Interviewer: The target is a Lacticaseibacillus nucleotidyl transferase of the AbiEii/AbiGii toxin family, possibly a single domain: MVMAYNVETILAEKLESMVARKDLNTRLKDYYDLYLFDKVQIQNINSKTLKAALLATAKLRGTEGSLSSYTATIETLRTDTTLRSLWLKYQERNEYARGIEYAATCDAALDLVNAIGLP

The starting design is a 91-residue minibinder: NNGAAARALLKAGGLEAFRRYLKRLREVLMSQGPDAAHRFFARAAREVFPGISQNDINIIFIQIMFVDDIDDEEELERVYEAVKETVRKYQ

Predicted complex (target, then binder):
């Protein structure tokens, strides 16, 4: 039984935004949030529920076409020099992100994609 | 006072009490980092609900940390309702 408090739904929304908008997604808090989630290691996160939430979010937002390329998209974002520069500025303004490498936020997103079995 | 603020958050002290606690938790996050903020929240949560599971502590912590704009009333209320739902079984 899951409603508005479902961590899987919130994660799906952040992950979908990152992938669907690609290098146009400058909401670097989404990158940080995915990193924080990976670090906290909540027990019993249901990967089926997370995948279902992601599919529902993509359907609602009309971005189902991106579902076949999540890994490749995040790998491209991982090496994007513009986003890396924006992350550095984000860290200057947001001390809570200090010491976290940009690539580590993308790696956290990849961990999530792998856990739910998306290509 | 961490105990009083955490009690307001976890015992449904209202949206403004919830906002005040989020500000406090964010101050710990900014000054001491995410591990310290997590421990700070976990201690308060166990004080308010001694039987609360570590997993529910972690869920609430993530729900709170995912808030984009602490001054966005609609977002704050949505997250507050989610936190209240998570702790309902400890009431």
């Amino acid at each position: 039984m899951v409603m508005a408090y479902n961590v899987e739904t919130i994660l799906a929304e952040k992950l979908e935004s990152m992938v669907a908008r690609k290098d146009l997604n400058t909401r670097l808090k989404d990158y940080y949030d995915l990193y924080l989630f990976d670090k906290v290691q909540i027990q019993n996160i249901n990967s089926k529920t997370l995948k279902a939430a992601l599919l529902a979010t993509a359907k609602l937002r009309g971005t189902e076409g991106s579902l076949s390329s999540y890994t490749a998209t995040i790998e491209t974002l991982r090496t994007d020099t513009t986003l890396r520069s924006l992350w550095l500025k984000y860290q200057e303004r947001n001390e809570y992100a200090r010491g976290i490498e940009y690539a580590a936020t993308c790696d956290a997103a990849l961990d999530l994609v792998n856990a739910i079995g998306l290509p | 006072n961490n105990g009083a603020a955490a009690r307001a958050l976890l015992k449904a002290g209202g949206l403004e009490a919830f906002r005040r606690y989020l500000k406090r938790l964010r101050e710990v996050l900014m000054s001491q980092g995410p591990d310290a903020a997590h421990r700070f929240f976990a201690r308060a949560a166990r004080e308010v609900f001694p039987g609360i599971s570590q997993n529910d502590i972690n869920i609430i912590f993530i729900q709170i940390m995912f808030v984009d704009d602490i001054d966005d009333e609609e977002e704050l209320e949505r997250v507050y309702e989610a936190v209240k739902e998570t702790v309902r079984k400890y009431q």

Where do they meet?

Designer: The binder's fourth helix lies along a hydrophobic patch formed by target Val7, Ile10, Leu11, Leu36, Phe37, Val40 and Ile42. Beside it are the target's charged Lys14, Arg27, Lys29, Asp30 and Asp33. The binder's second helix reaches target Tyr96, and its fifth reaches target Tyr5. All structures and outcomes here are computed rather than measured, and may be mistaken.

Interviewer: Would a binder with Asn55 to Arg, Phe66 to Arg, Val67 to Asn and Ala82 to Gly be preferred over the start?

Designer: No, the start is predicted to bind far better. Binder Phe66, ending the fourth helix, rests against target Ile10, Leu11, Lys14 and Asp33. A charge may suit that partly greasy spot poorly, but with four edits and no reliable placement, the cause is uncertain.

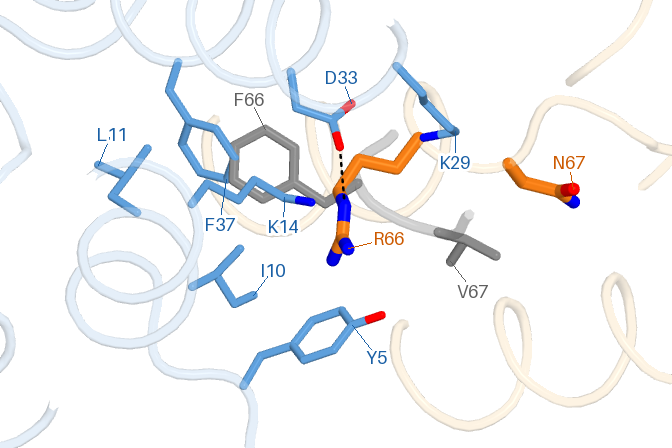
Phe66 to Arg and Val67 to Asn near target Ile10, Lys14 and Lys29, with old side chains gray, new ones orange and target residues blue. Here and below, any dashes link polar atoms that lie close in one sampled model; the discussion ignores those that don't recur across predictions.

Interviewer: Are Asn55 to His, Phe61 to Gln and Ala82 to Val together enhancing, neutral or detrimental?

Designer: Strongly detrimental to predicted affinity. Originally, binder Phe61 touches target Val40 and binder Ala82 touches target Tyr5. This candidate has no dependable docking, perhaps because glutamine gives up hydrophobic contact or valine crowds the tyrosine.

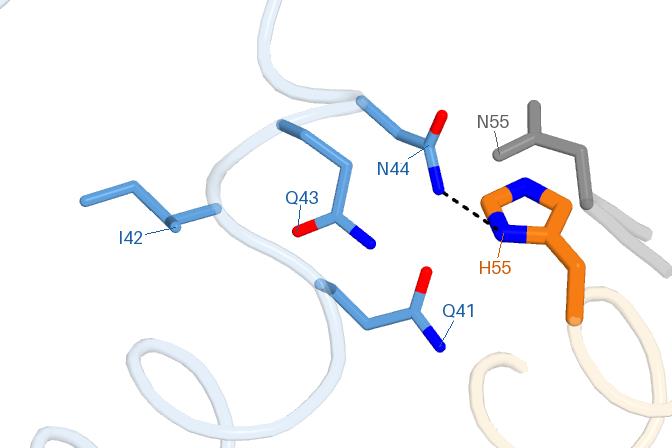
Asn55 to His beside target Gln41, Ile42, Gln43 and Asn44.

Interviewer: Do Asp35 to Ile, Phe61 to Leu and Glu85 to Asp undermine what the running best does well?

Designer: Yes, predicted binding suffers badly, and no clear complex emerges. The edits remove an acid near target Lys39 and shrink the side chain against target Val40, either of which could matter. Binder Glu85 has no lasting contact to lose.

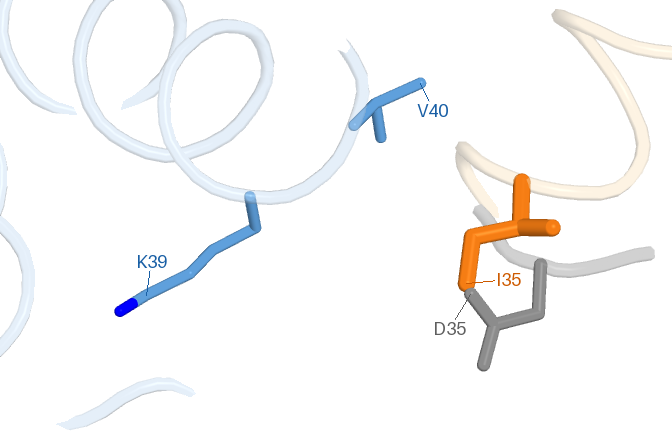
Asp35 to Ile near target Lys39 and Val40.

Interviewer: Would Leu29 to Val, Pro34 to Ile, Asn55 to Arg and Phe66 to Asp be preferred?

Designer: No, the running best is expected to bind far better. Valine shortens the side chain that meets target Tyr96, and aspartate would put an acid beside target Asp33. Both are only suspects, since the candidate's position is unresolved.

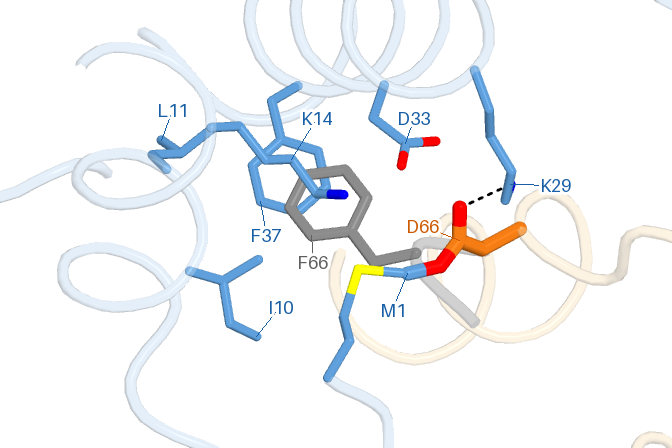
Phe66 to Asp near target Ile10, Lys14 and Asp33.

Interviewer: How would you classify Leu29 to Met with Phe66 to Tyr?

Designer: As very detrimental in the prediction, with no trustworthy binding geometry. Both edits look conservative, but methionine is more flexible than the leucine against target Tyr96, and tyrosine's hydroxyl may lack room or a partner near target Ile10 and Leu11.

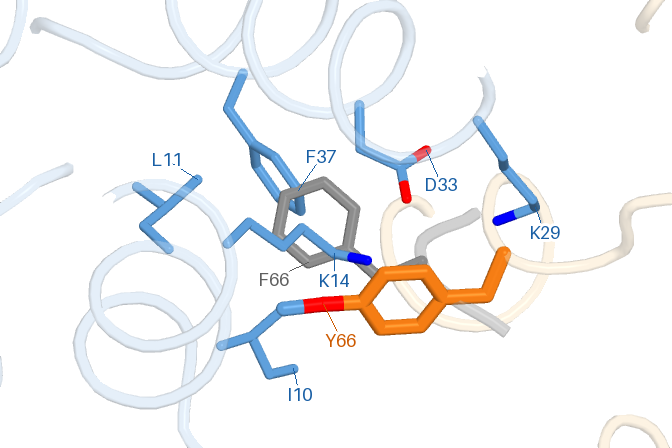
Phe66 to Tyr near target Ile10, Leu11 and Asp33.

Interviewer: Does Phe18 to Leu undermine the running best?

Designer: No, it keeps pace in predicted binding. Neither side chain at this second-helix position steadily touches the target, which probably explains it. The edit is not kept.

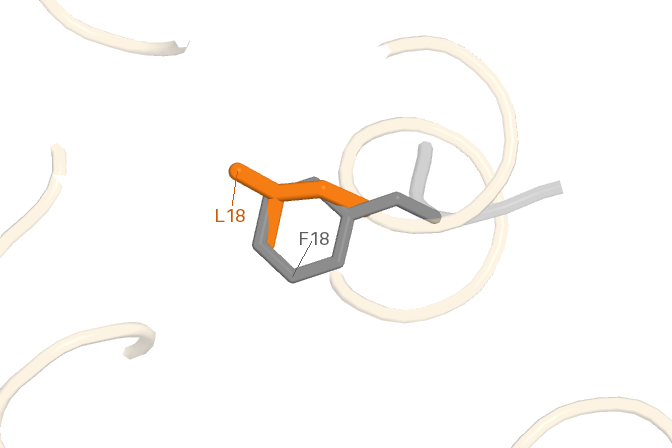
Phe18 to Leu, with no target residue close enough to draw.

Interviewer: Would Leu29 to Lys with Phe61 to Tyr engage the target better?

Designer: No, modelled binding is far worse, so the start remains the running best. Both edits add polarity where the binder has hydrophobic contacts, at target Tyr96 and Val40. That may be the cost, though the new contacts cannot be read reliably.

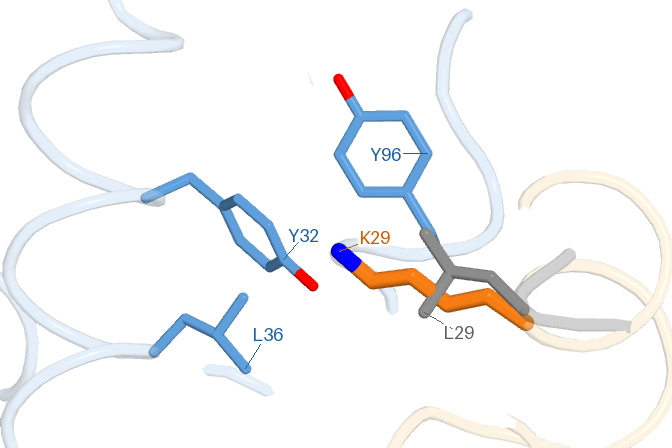
Leu29 to Lys, laid onto the earlier design's pose, near target Tyr32, Leu36 and Tyr96.

Interviewer: Is Pro34 to Thr with Val67 to Arg enhancing, neutral or detrimental?

Designer: Enhancing, by prediction, and both edits carry forward. In the binder's third helix, Pro34 only grazes target Leu36 and Lys39. Threonine, which unlike proline can donate hydrogen bonds, bonds to target Tyr32 and the backbone of target Tyr96. Binder Arg67 loses valine's backbone hydrogen bond to target Lys29, and binder Phe61 shifts from target Val40 to Leu36. Threonine looks the likelier contributor, but is not tested alone.

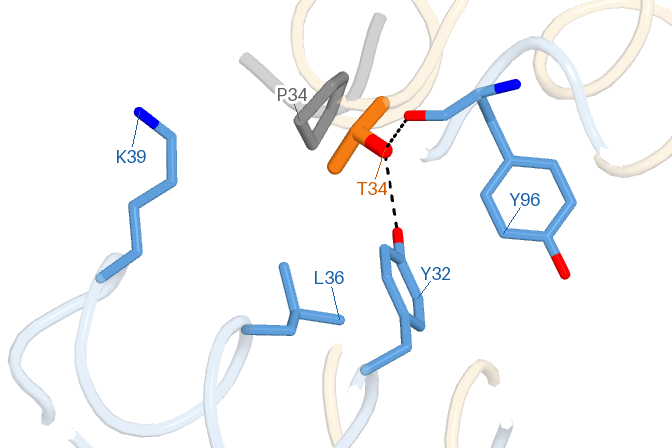
Pro34 to Thr near target Tyr32, Leu36 and Tyr96.

Interviewer: Does Phe66 to Ala undermine this new running best?

Designer: No, computed binding is about level, and phenylalanine stays. Alanine touches target Ile10 but loses Leu11, Lys14 and Asp33. Meanwhile binder Ile59 reaches target Val7 and binder Gln63 hydrogen-bonds to the backbone of target Tyr5, which may compensate.

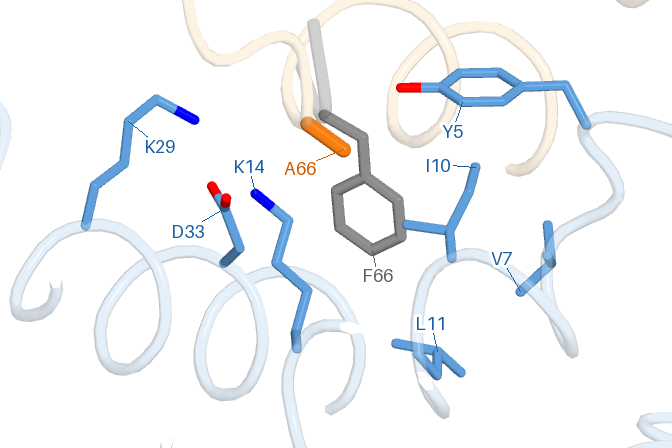
Phe66 to Ala near target Ile10, Leu11, Lys14 and Asp33.

Interviewer: Would Phe66 to Tyr with Arg78 to Asn be preferred?

Designer: No, the running best is predicted to bind far better, and the candidate finds no convincing fit. Binder Arg78 only brushes target Tyr5 beforehand. Since alanine is tolerated at binder position 66, burying a hydroxyl may cost more than losing the ring, although the second edit clouds that inference.

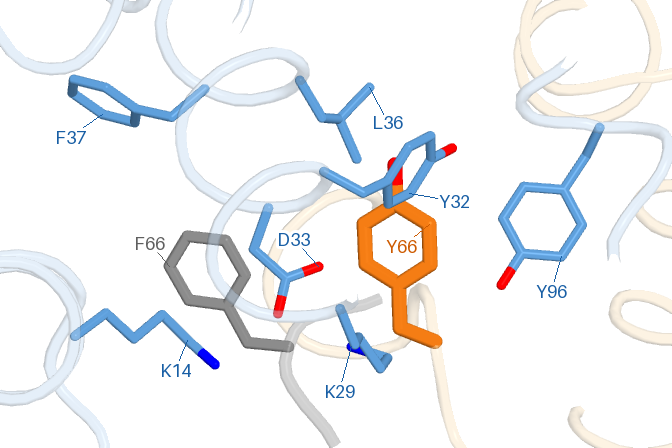
Phe66 to Tyr, laid onto the earlier design's pose, near target Lys14, Asp33 and Phe37.

Interviewer: How would you classify Asp68 to Asn?

Designer: As enhancing predicted affinity, so it is kept. This binder loop aspartate forms a salt bridge with target Arg27 but also sits near the negative target Asp33. Asparagine gives up the bridge and lightly touches target Lys14 and Lys29, suggesting that shedding the charge is worth more than the pairing. Binder Asn55, Asn58 and Ile59 also pick up target Gln41, as contacts with target Ile42 and Gln43 are lost.

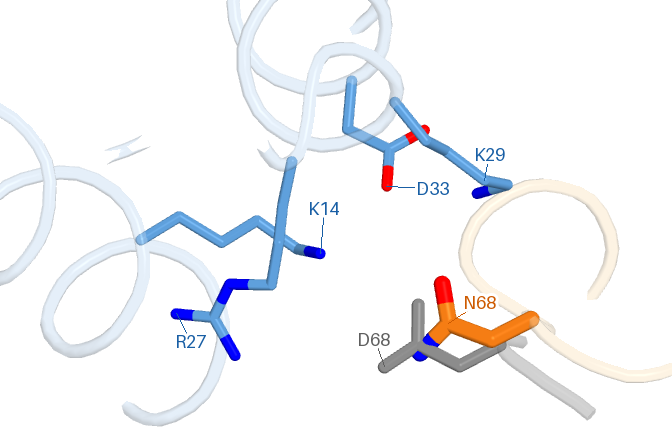
Asp68 to Asn near target Lys14, Arg27, Lys29 and Asp33.

Interviewer: Do Ile59 to Ser and Arg78 to Tyr undermine the running best?

Designer: Yes, predicted binding is weaker, and neither is kept. The new tyrosine lies against target Ala4 and Tyr5 and hydrogen-bonds to their backbone. Serine, however, scarcely reaches target Gln41, where isoleucine makes good contact, and binder Asn58 loses its bond there. Those losses apparently outweigh the gains.

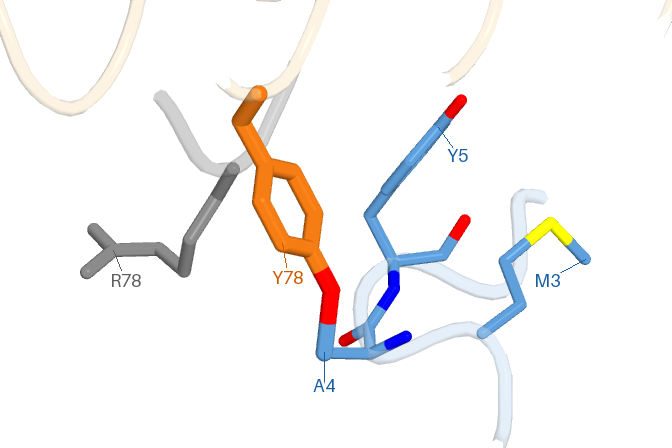
Arg78 to Tyr beside target Met3, Ala4 and Tyr5.

Interviewer: Would Leu29 to Tyr, Asp35 to Glu, Ile62 to Val and Glu81 to Lys be preferred?

Designer: No, expected binding is far poorer, with no settled arrangement. Binder Ile62 sits against target Val7, Phe37, Val40 and Gln41, which valine may cover less well. The edits could also disturb the contact with target Tyr96 or binder Asp35's salt bridge to target Lys39.

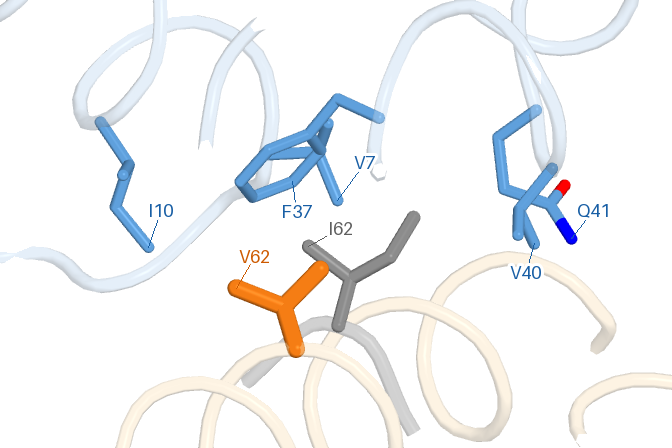
Ile62 to Val near target Val7, Phe37, Val40 and Gln41.

Interviewer: Are Ile62 to Leu, Gln63 to Leu and Glu81 to Arg enhancing, neutral or detrimental?

Designer: Enhancing in the prediction, and all three carry forward. Binder Leu62 keeps isoleucine's contacts and adds target Leu36. Binder Leu63 settles against target Asn6 and Val7, where glutamine only skims the surface, while binder Arg81 makes no steady contact. Fuller coverage of the hydrophobic patch is a plausible reason.

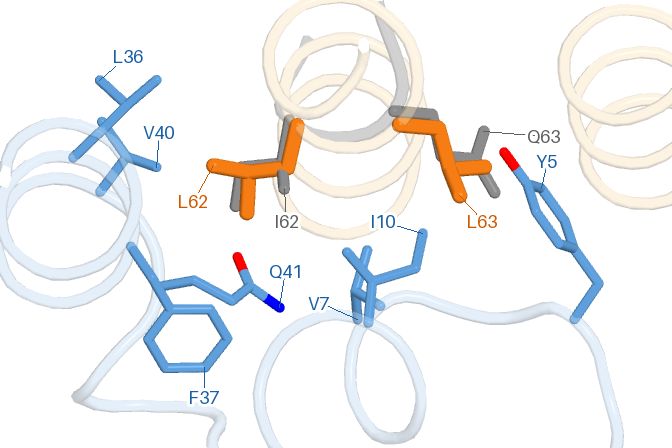
Ile62 to Leu and Gln63 to Leu near target Val7, Leu36, Phe37 and Val40.

Interviewer: Do Ala12 to Gly, Phe49 to Tyr, Arg67 to Val and Val83 to Ile undermine that?

Designer: No, they are predicted to build on it, giving a new running best. The restored binder Val67 trades arginine's contact with target Ile10 for a backbone hydrogen bond to target Lys29. Binder Ile59 and Leu62 also gain target Ile42. The other edited residues have no steady target contact but could act through the fold, so credit cannot be assigned.

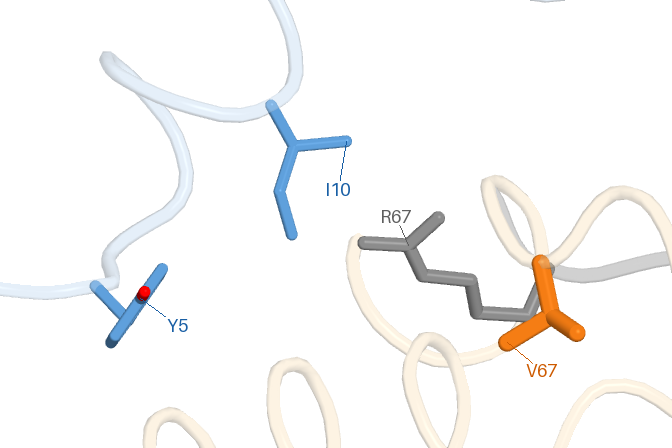
Arg67 to Val near target Tyr5 and Ile10.

Interviewer: Would Phe66 to Ala with Val67 to Leu be preferred?

Designer: No, the running best has better predicted binding. Backbone hydrogen bonds to target Lys14 and Lys29 survive, but the ring's contacts with target Val7, Ile10, Leu11, Lys14 and Asp33 disappear. Given alanine's earlier neutral result, the ring may matter more in this design, or the leucine may carry a cost.

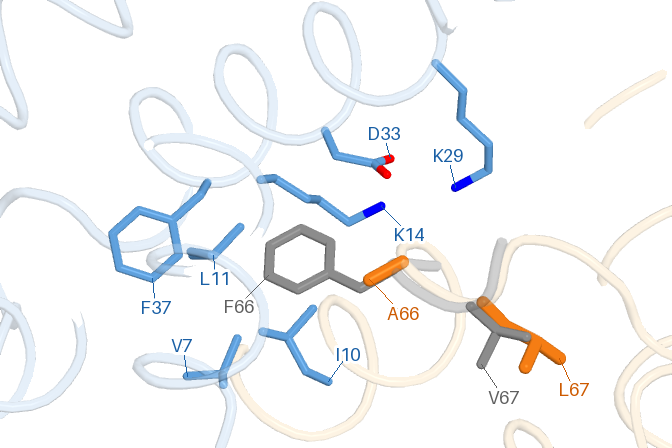
Phe66 to Ala and Val67 to Leu near target Ile10, Lys14 and Lys29.

Interviewer: How would you classify Leu29 to Ile, Phe61 to Met and Leu63 to Lys?

Designer: As strongly detrimental to computed affinity, so none is kept. The original side chains meet target Tyr96, Leu36 and Val7, respectively. Lysine seems poorly suited to a nonpolar partner, but without a credible complex, any of the three could be responsible.

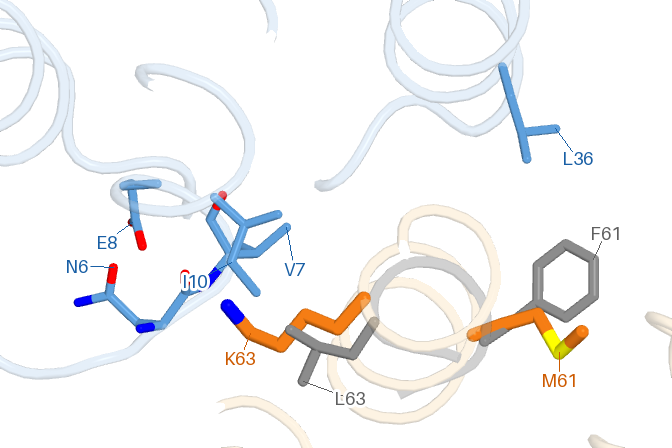
Leu63 to Lys and Phe61 to Met, laid onto the earlier design's pose, near target Val7 and Leu36.

Interviewer: Which design is best overall?

Designer: This one, predicted to bind far better than the start, with a confidently modelled interface: NNGAAARALLKGGGLEAFRRYLKRLREVLMSQGTDAAHRFFARAAREVYPGISQNDINIIFLLIMFVNDIDDEEELERVYRAIKETVRKYQ

It carries Ala12 to Gly, Pro34 to Thr, Phe49 to Tyr, Ile62 to Leu, Gln63 to Leu, Asp68 to Asn, Glu81 to Arg and Val83 to Ile.

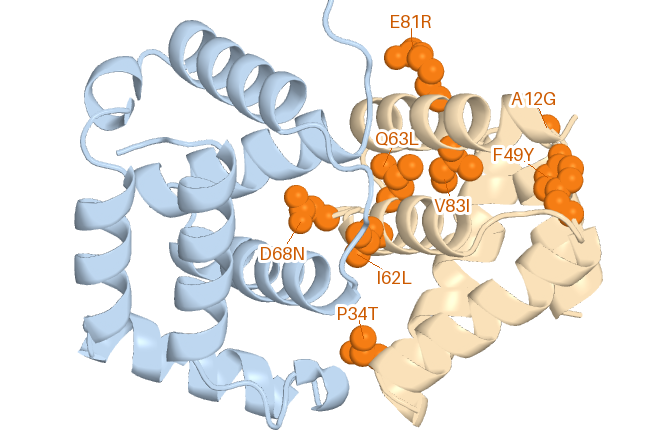
The whole final complex, with the target pale blue, the binder pale orange and side chains that differ from the start as orange spheres.

Interviewer: So what does this target want from a binder?

Designer: The predictions favor a hydrophobic face on the binder's fourth helix: Ile59 on target Ile42, Phe61 on target Leu36, Leu63 on target Val7, and Leu62 spanning target Leu36, Phe37, Val40 and Ile42. Binder Phe66 extends that face to target Ile10 and Leu11, though alanine matches it in one setting. Binder Leu29 and Met30 cover target Tyr96.

Around that core, they favor uncharged hydrogen-bonding groups: binder Thr34 to target Tyr32, binder Asn68 to target Lys14, and the backbone of binder Met65 and Val67 to target Lys29. Binder Arg78 adds a salt bridge to target Glu13.

They disfavor aspartate at binder position 68, despite the nearby basic residues. They also argue against charged residues or tyrosine at binder position 66, serine at 59, and replacing binder Leu29 or Phe61, although those cautions all come from candidates carrying several edits at once.